Side-chain swaps in a minibinder against 3-methyl-2-oxobutanoate hydroxymethyltransferase

The binder covers a patch of helix, strand edges and neighbouring loops on 3-methyl-2-oxobutanoate hydroxymethyltransferase from a Flavobacteriaceae bacterium. Every structure and outcome here is a prediction, with no binding measurements behind it.

Target sequence: MQFTKRTLIVLMIFSIGSLFGQSKPSDLVKTFFEDFHRQDTLQLANHFVSDAVMKSISQDATGQTKISTLAIERFVQSIGSMPSNRKFEEKILAYEVKEDGLMAKVWTPYEFYIDQKLSHTVVNLFVLSKINEEWKIVFLIDTRYR

Starting binder, 65 residues: ELSEEEKEKLYNEIMEEADEFEKEMDRLYEEWEKNGGSPEEKEALDQRYNKYQWSFDAQLAQVNQ

Here is the predicted structure of the unmutated complex.
Amino acid sequence: MQFTKRTLIVLMIFSIGSLFGQSKPSDLVKTFFEDFHRQDTLQLANHFVSDAVMKSISQDATGQTKISTLAIERFVQSIGSMPSNRKFEEKILAYEVKEDGLMAKVWTPYEFYIDQKLSHTVVNLFVLSKINEEWKIVFLIDTRYR
Amino acid sequence: ELSEEEKEKLYNEIMEEADEFEKEMDRLYEEWEKNGGSPEEKEALDQRYNKYQWSFDAQLAQVNQ
Repeated sequence: MQFTKRTLIVLMIFSIGSLFGQSKPSDLVKTFFEDFHRQDTLQLANHFVSDAVMKSISQDATGQTKISTLAIERFVQSIGSMPSNRKFEEKILAYEVKEDGLMAKVWTPYEFYIDQKLSHTVVNLFVLSKINEEWKIVFLIDTRYR
Repeated sequence: ELSEEEKEKLYNEIMEEADEFEKEMDRLYEEWEKNGGSPEEKEALDQRYNKYQWSFDAQLAQVNQ
């Protein structure tokens, strides 16, 4: 009886982890890219905390570094605005993860294609926090190489 | 079939046009802020910016192949 109880507790712990969505930080980021690809602006926005910060780093024509800060609403609106007559594709090259209990970072180099032609390359740094057993984005910064 | 020289020339033109567009958008956002910051006007500026960004990305795809 006591061994049966302990076996059930172990199975319940394993099942509870699955039930409460104790997914890996990389699973949140994979879902993010799926929602990005589908242009699902509601689900894209839902991955962020309400006060999340997004920044983008690039270079202008003179080679000067430019840093912009983006409201999440503006970011998701941009993704939703891609013309339906174009096919775009995200080729994610890596998911490099560091996790510290309630915080994680995920580094994703990827290539962005439009109509099967390389447009530019991107490196993301996702900073995630575990909130109510879910990973959420609290800070996202990217570099864009054109 | 563009030559490497033709690709470089077109790339530079794309980047210069993007810089000019960014400067104009910066001016318009500054003017919008001074004029009271209407959410409806901001949305229009955001949509104009987004439309250009997708056109820019598509132009890069033509020269980066």

The binder's first helix lies by target D60, A61 and R146. Its second runs from target R74 and S78, past M82, P83 and F112, to K117 and S119. Swaps always refer to the binder, and each mutant is built on and compared with the incumbent, the best design so far.

1. E16S+Y29W+L60F+A61F. Binder E16 and Y29 graze target A61 and R74, respectively. Binder L60 rests on target S119 and R146, and binder A61 on target K117 and S119. The mutant ranks far worse and cannot be placed reliably. Two new rings may crowd the target around S119, though any of the swaps could be responsible.

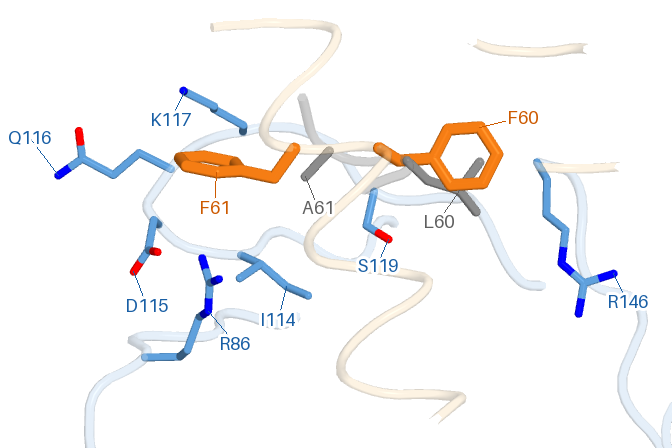
L60F and A61F overlaid on the incumbent's pose near target K117, S119 and R146, with old side chains gray, new ones orange and target residues blue. In every panel, a dashed line is a polar contact in that particular model; the discussion ignores those that don't recur across predictions.

2. A58V+Q62E. Binder A58 just reaches target R86 and I114, while binder Q62 hydrogen-bonds to target K117. The ranking is essentially unchanged, and the incumbent stays. The valine packs against target R86 and I114, and the glutamate pairs with target R86. Losing the bond to K117, and binder W54's packing on target S78, may offset those gains.

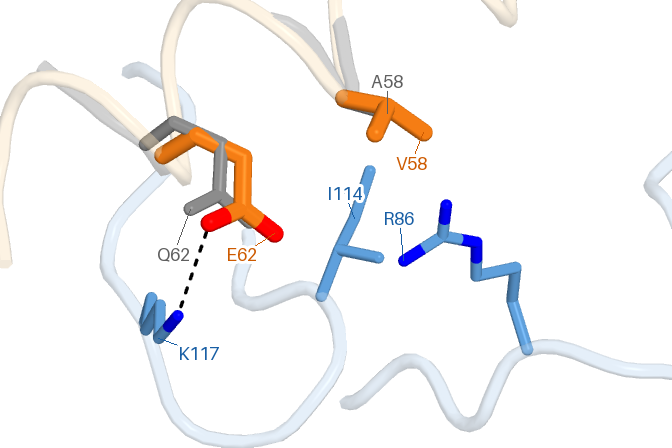
A58V and Q62E with target R86, I114 and K117.

3. A61R. The alanine's methyl group lies against target K117 and S119. Predicted affinity decreases sharply, and no dependable pose emerges. This lone swap suggests that the spot cannot take a long side chain, especially a positive one beside a lysine.

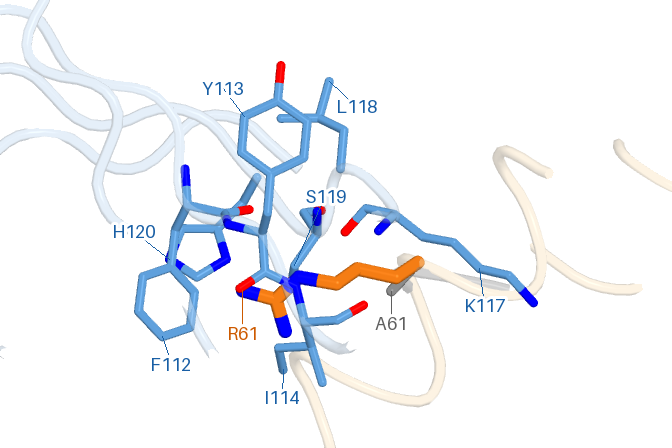
A61R overlaid on the incumbent's pose among target I114, K117, L118 and S119.

4. A61P+Q65E. Both binder A61 and Q65 lean on target K117, the alanine also on S119. This pair ranks far worse, with the binding mode unresolved. Proline lacks the amide hydrogen a helix needs and is the likelier culprit, but the glutamate is not tested separately.

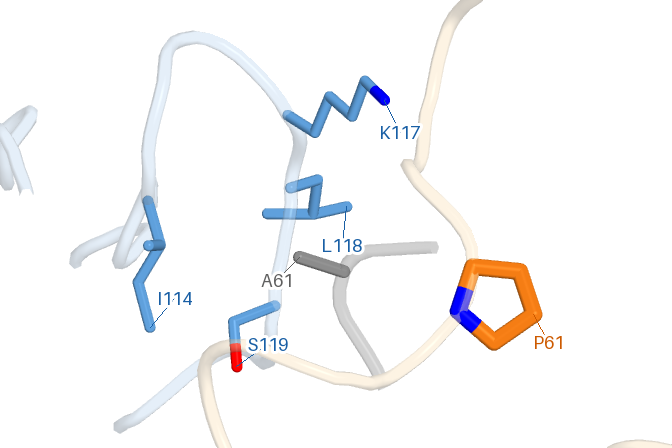
A61P overlaid on the incumbent's pose beside target K117 and S119.

5. D19N+Y49E+A58V. Binder D19 hydrogen-bonds to the backbone of target A61 and sits against target D60, despite their shared charge. Binder Y49 brushes target R74, and binder A58 brushes target R86 and I114. Predicted affinity decreases steeply, leaving no trustworthy pose. A58V was tolerated in mutant 2, which points toward the other swaps without separating them.

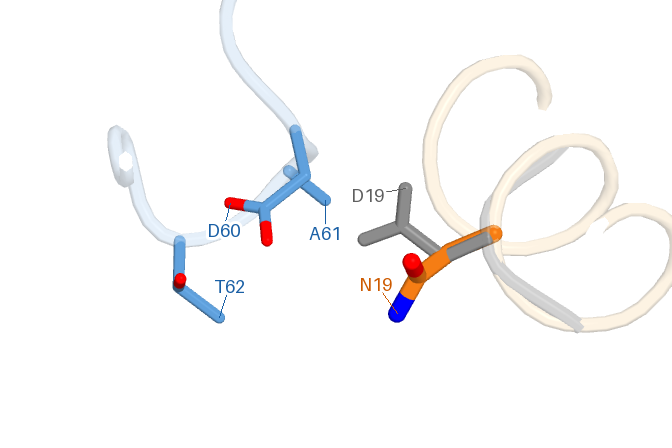
D19N overlaid on the incumbent's pose near target D60, A61 and T62.

6. Q62L. The glutamine makes a hydrogen bond to target K117. The mutant ranks worse. Leucine still lies against that lysine but offers nothing to its charged tip, so a polar partner seems more useful here than a greasy one.

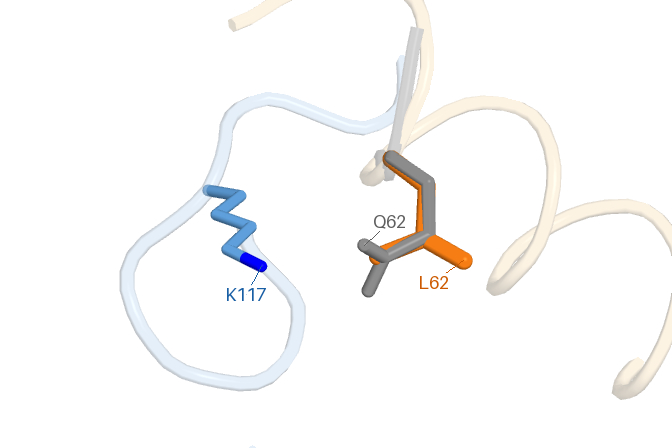
Q62L beside target K117.

7. M15L+E22Q. Binder M15 contacts target A61 and R146, and binder E22 sits at the edge of target K66's reach. These conservative swaps rank far worse, and the binder finds no convincing position. Branched leucine may fit less well than flexible methionine, or the lost negative charge may matter.

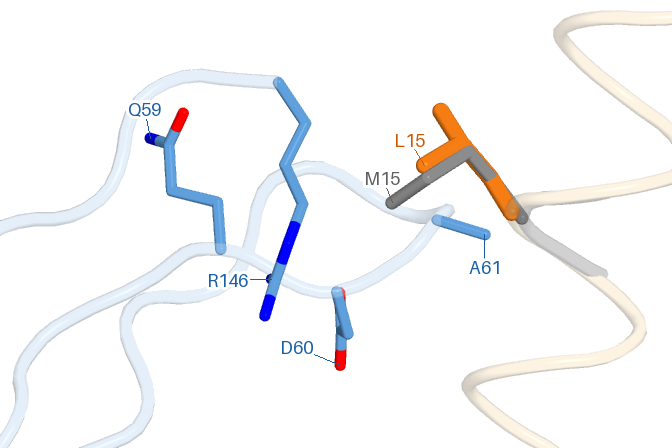
M15L overlaid on the incumbent's pose near target D60, A61 and R146.

8. Y11A+Q62M. Binder Y11 packs against target R146 and hydrogen-bonds to its backbone, while binder Q62 bonds to target K117. Predicted affinity decreases greatly, and the placement is uncertain. Giving up polar contacts in two places at once may be too costly.

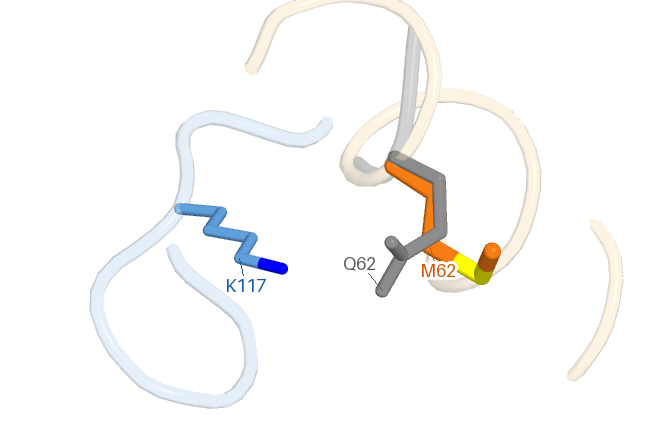
Q62M overlaid on the incumbent's pose beside target K117.

9. N12K+N50F. Binder N12 has no lasting contact, and binder N50 touches target S78. The mutant ranks better and becomes the incumbent. The phenylalanine spreads along the target helix over R74, Q77, S78 and S81, and binder Q53 gains a hydrogen bond to target S78. Since the new lysine makes no stable contact, the ring's broader coverage is the likelier cause, although it is not isolated.

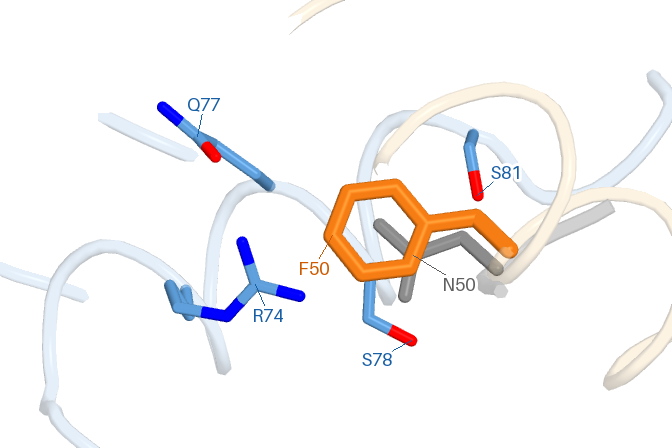
N50F with target R74, Q77, S78 and S81.

10. Y11I+Q62E+Q65S. Binder Y11 holds target R146 through packing and a backbone hydrogen bond. Binder Q62 bonds to target K117, and binder Q65 rests on it. Predicted affinity increases, and all three swaps are kept. The glutamate forms a salt bridge with target K117, which the serine also touches, while the isoleucine has no firm contact in this model. The charge pair plausibly helps, though Q62E brought no net gain in mutant 2, where it faced target R86.

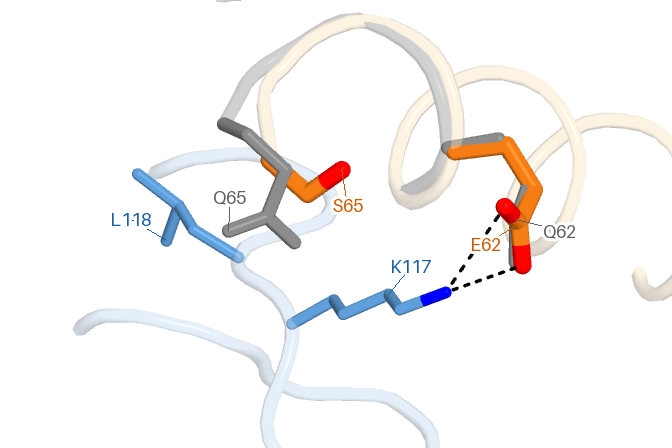
Q62E and Q65S with target K117 and L118.

11. E1G+E16A+A18E+Y49E. Binder E1 and A18 have no persistent contacts, binder E16 now lies on target A61, and binder Y49 skims target R74. The combination ranks better and takes over as incumbent. The glutamates at 18 and 49 pair with target R146 and R74, respectively, and binder D19 picks up target K66. The alanine at 16 only grazes the target and the glycine stays clear. Matching acids to this basic surface probably explains the gain, and Y49E is evidently acceptable in this setting.

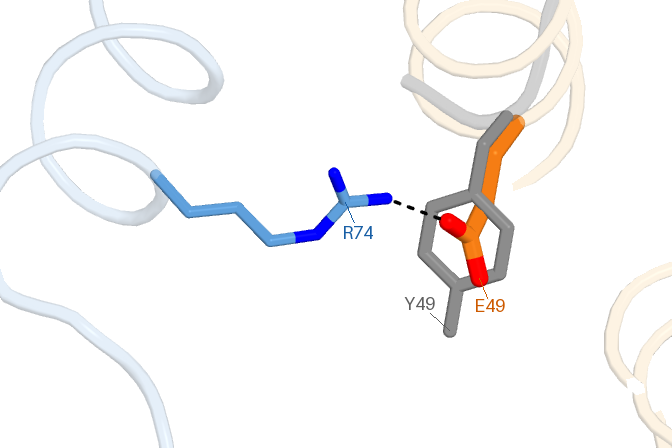
Y49E beside target R74.

12. L60V. The leucine sits against target S119 and R146. Predicted affinity increases, making this the incumbent. Valine keeps both contacts, and binder D57 gains a salt bridge to target R146. The shorter side chain may leave the arginine room to reach that aspartate.

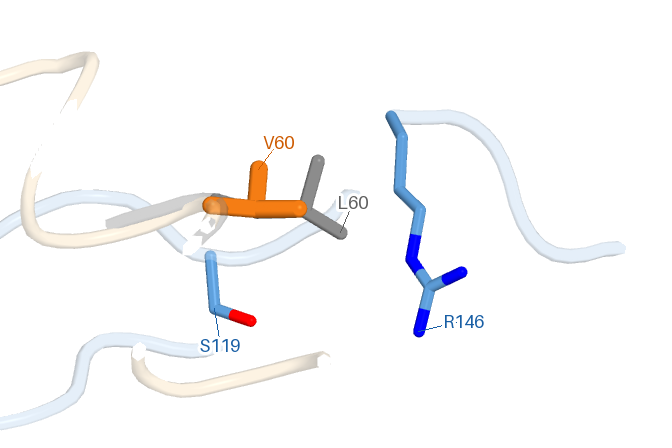
L60V with target S119 and R146.

13. M15F+D46N+A58H+A61K. Binder M15 touches target A61 and R146, and binder D46 pairs with target R74. Binder A58 rests on target R86, and binder A61 on target K117 and S119. The result ranks far worse, without a credible pose. Lysine at 61 recalls the arginine of mutant 3, but the lost acid and added rings could also contribute.

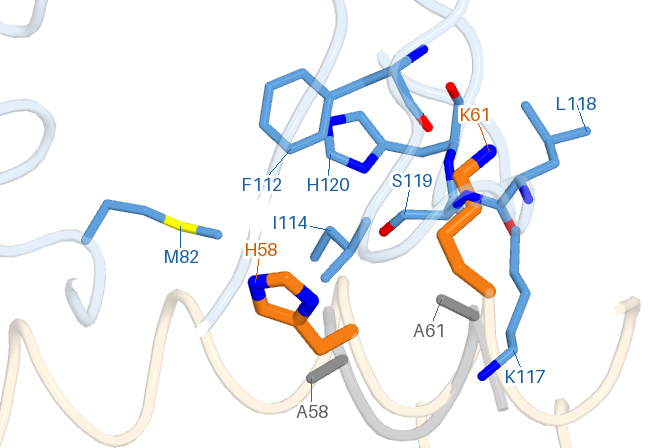
A58H and A61K overlaid on the incumbent's pose near target I114, K117 and S119.

14. E22D+W54L+V60Y. Binder E22 now pairs with target K66, and binder V60 contacts target S119 and R146. Binder W54 covers target S78, I79, M82, P83 and F112, hydrogen-bonding to S81 and the S78 backbone. This mutant ranks worse. The aspartate keeps its salt bridge, but the leucine reaches only target P83 and F88. The tyrosine touches only target R146, which loses its link to binder D57. Both the poorly filled tryptophan site and the bulk at 60 are plausible costs.

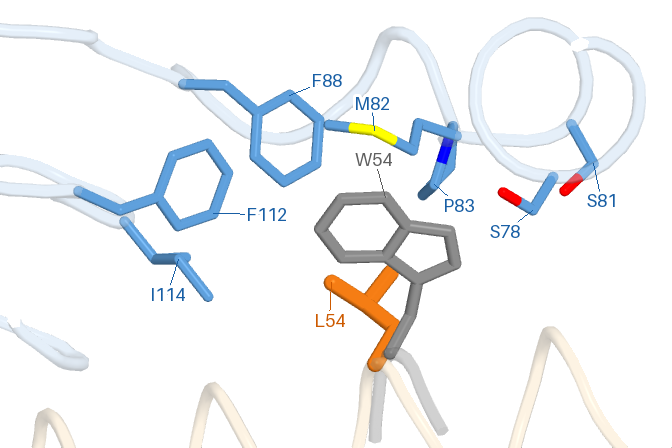
W54L among target S78, S81, M82, P83, F88 and F112.

15. F56Y+V60W+A61D+N64Y. Binder F56 grazes target R146, while binder V60 and A61 flank target S119. Binder N64 hydrogen-bonds to the backbone of target L118. Predicted affinity decreases markedly. The aspartate pairs with target R86 but approaches the like-charged target D115. Tyrosine 64 merely packs on target L118, and tyrosine 56 has no settled contact. The tryptophan lies on target R146, which binder I11 and M15 no longer touch. Added bulk seems to dislodge the binder from its close fit.

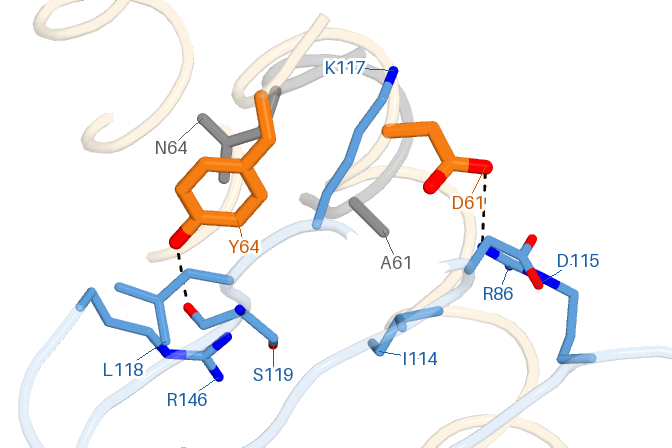
A61D and N64Y, with the old binder overlaid on the new pose, near target R86, D115, K117 and L118.

16. A16E+E18A+E49Y+V60L. Binder A16 skims target A61, binder E18 and E49 pair with target R146 and R74, and binder V60 touches target S119 and R146. Restoring these starting residues ranks far worse. Position 16 packs on target A61 again and leucine keeps the valine's contacts, but both glutamate bridges disappear. So do those from binder D19 and E22 to target K66, and from binder D57 to target R146. This supports the value of the charge pairs as a group.

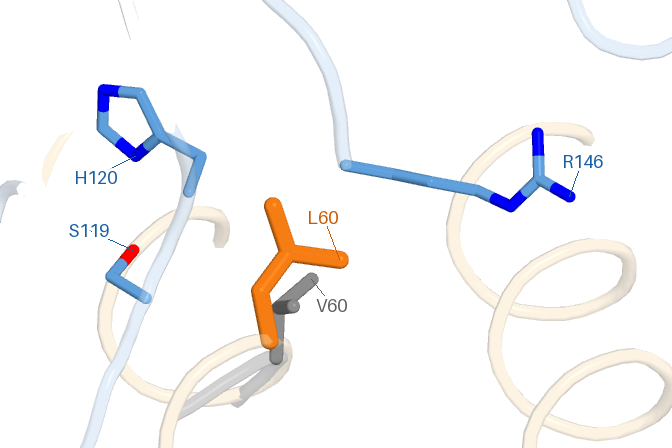
V60L with target S119, H120 and R146.

17. I11Y+E22Q+D57L. In the incumbent, binder I11 rests on target R146 and binder E22 pairs with target K66. Binder D57 bridges to target R146 and makes a backbone hydrogen bond with target S119. Predicted affinity decreases heavily, and no reliable complex is modelled. The starting design accommodates tyrosine at 11, so removing the acids is the more likely cause.

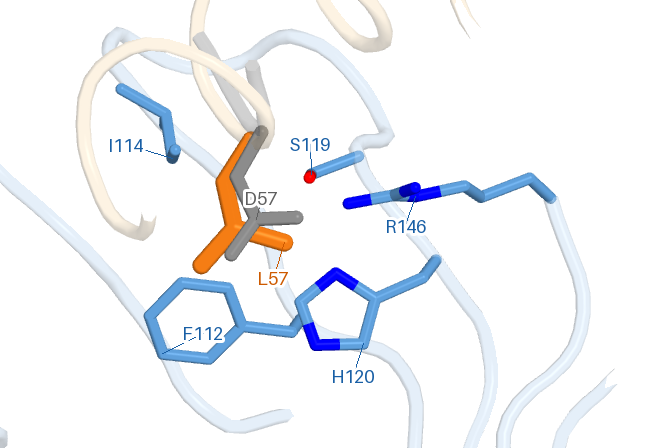
D57L overlaid on the incumbent's pose near target S119, H120 and R146.

18. D19K+E49Q+V60T+E62K. Binder D19, E49 and E62 pair with target K66, R74 and K117, respectively, and binder V60 lies on target S119 and R146. The mutant ranks far worse and adopts a different pose. Lysine 19 has no lasting partner, the glutamine grazes target S68, the threonine moves onto target F112, and lysine 62 drifts toward target F88, E89 and E90. Neutralizing or reversing the acids probably undoes the charge match that orients the binder.

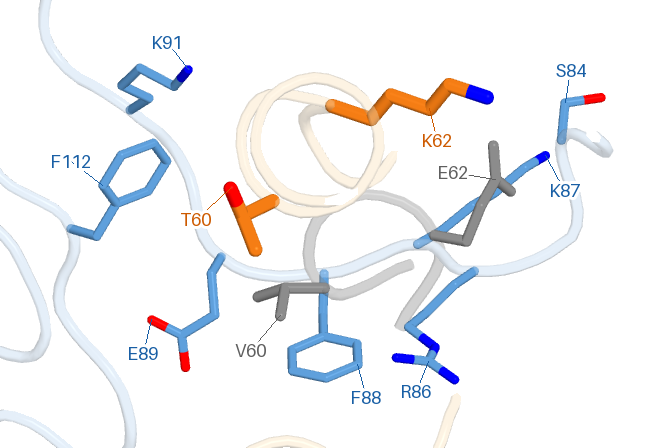
V60T and E62K, with the old binder overlaid on the new pose, near target F88, E89 and F112.

19. A16P+W54M+A58L+E62D. Binder A16 brushes target A61, and binder W54 fills the site around target S78, M82 and F112. Binder A58 touches target R86, and binder E62 pairs with target K117. The mutant ranks far worse, its position on the target undetermined. A proline within the first helix and the loss of the tryptophan ring are both reasonable suspects.

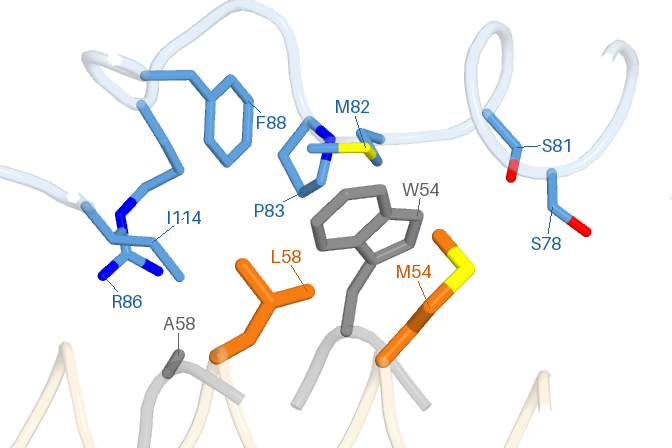
W54M and A58L overlaid on the incumbent's pose near target M82, P83, R86 and I114.

The best design overall is mutant 12, which carries E1G+Y11I+N12K+E16A+A18E+Y49E+N50F+L60V+Q62E+Q65S. It ranks far better than the start, and its interface is predicted with confidence.

Final binder: GLSEEEKEKLIKEIMAEEDEFEKEMDRLYEEWEKNGGSPEEKEALDQREFKYQWSFDAQVAEVNS

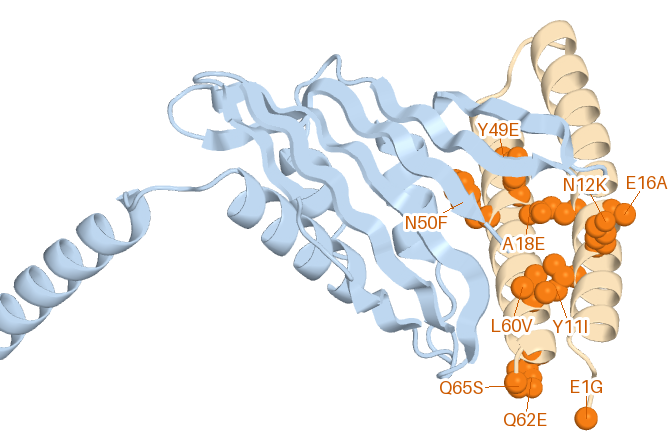
The final complex, with the target pale blue, the binder pale orange and side chains that differ from the start as orange spheres.

The predictions favor an aromatic centre surrounded by acids. At the centre, binder W54 supplies a large ring with a hydrogen-bond donor for the site around target S78, S81, M82 and F112, while binder F50 covers the adjoining target helix. Around it, binder E18 and D57 meet target R146, D19 and E22 meet target K66, D46 and E49 meet target R74, and E62 meets target K117. Most of this evidence comes from combined swaps, so it supports the pattern more firmly than any one residue.

Single swaps give the clearest preferences: valine over leucine at binder position 60, alanine over arginine at 61, and polar glutamine over leucine at 62. The models favor small side chains beside target S119, and every mutant that replaces the alanine at 61 ranks far worse. They also argue for keeping binder M15 and W54, and against rings at 60, prolines in the helices, and neutralizing or reversing the acids that face the target's lysines and arginines.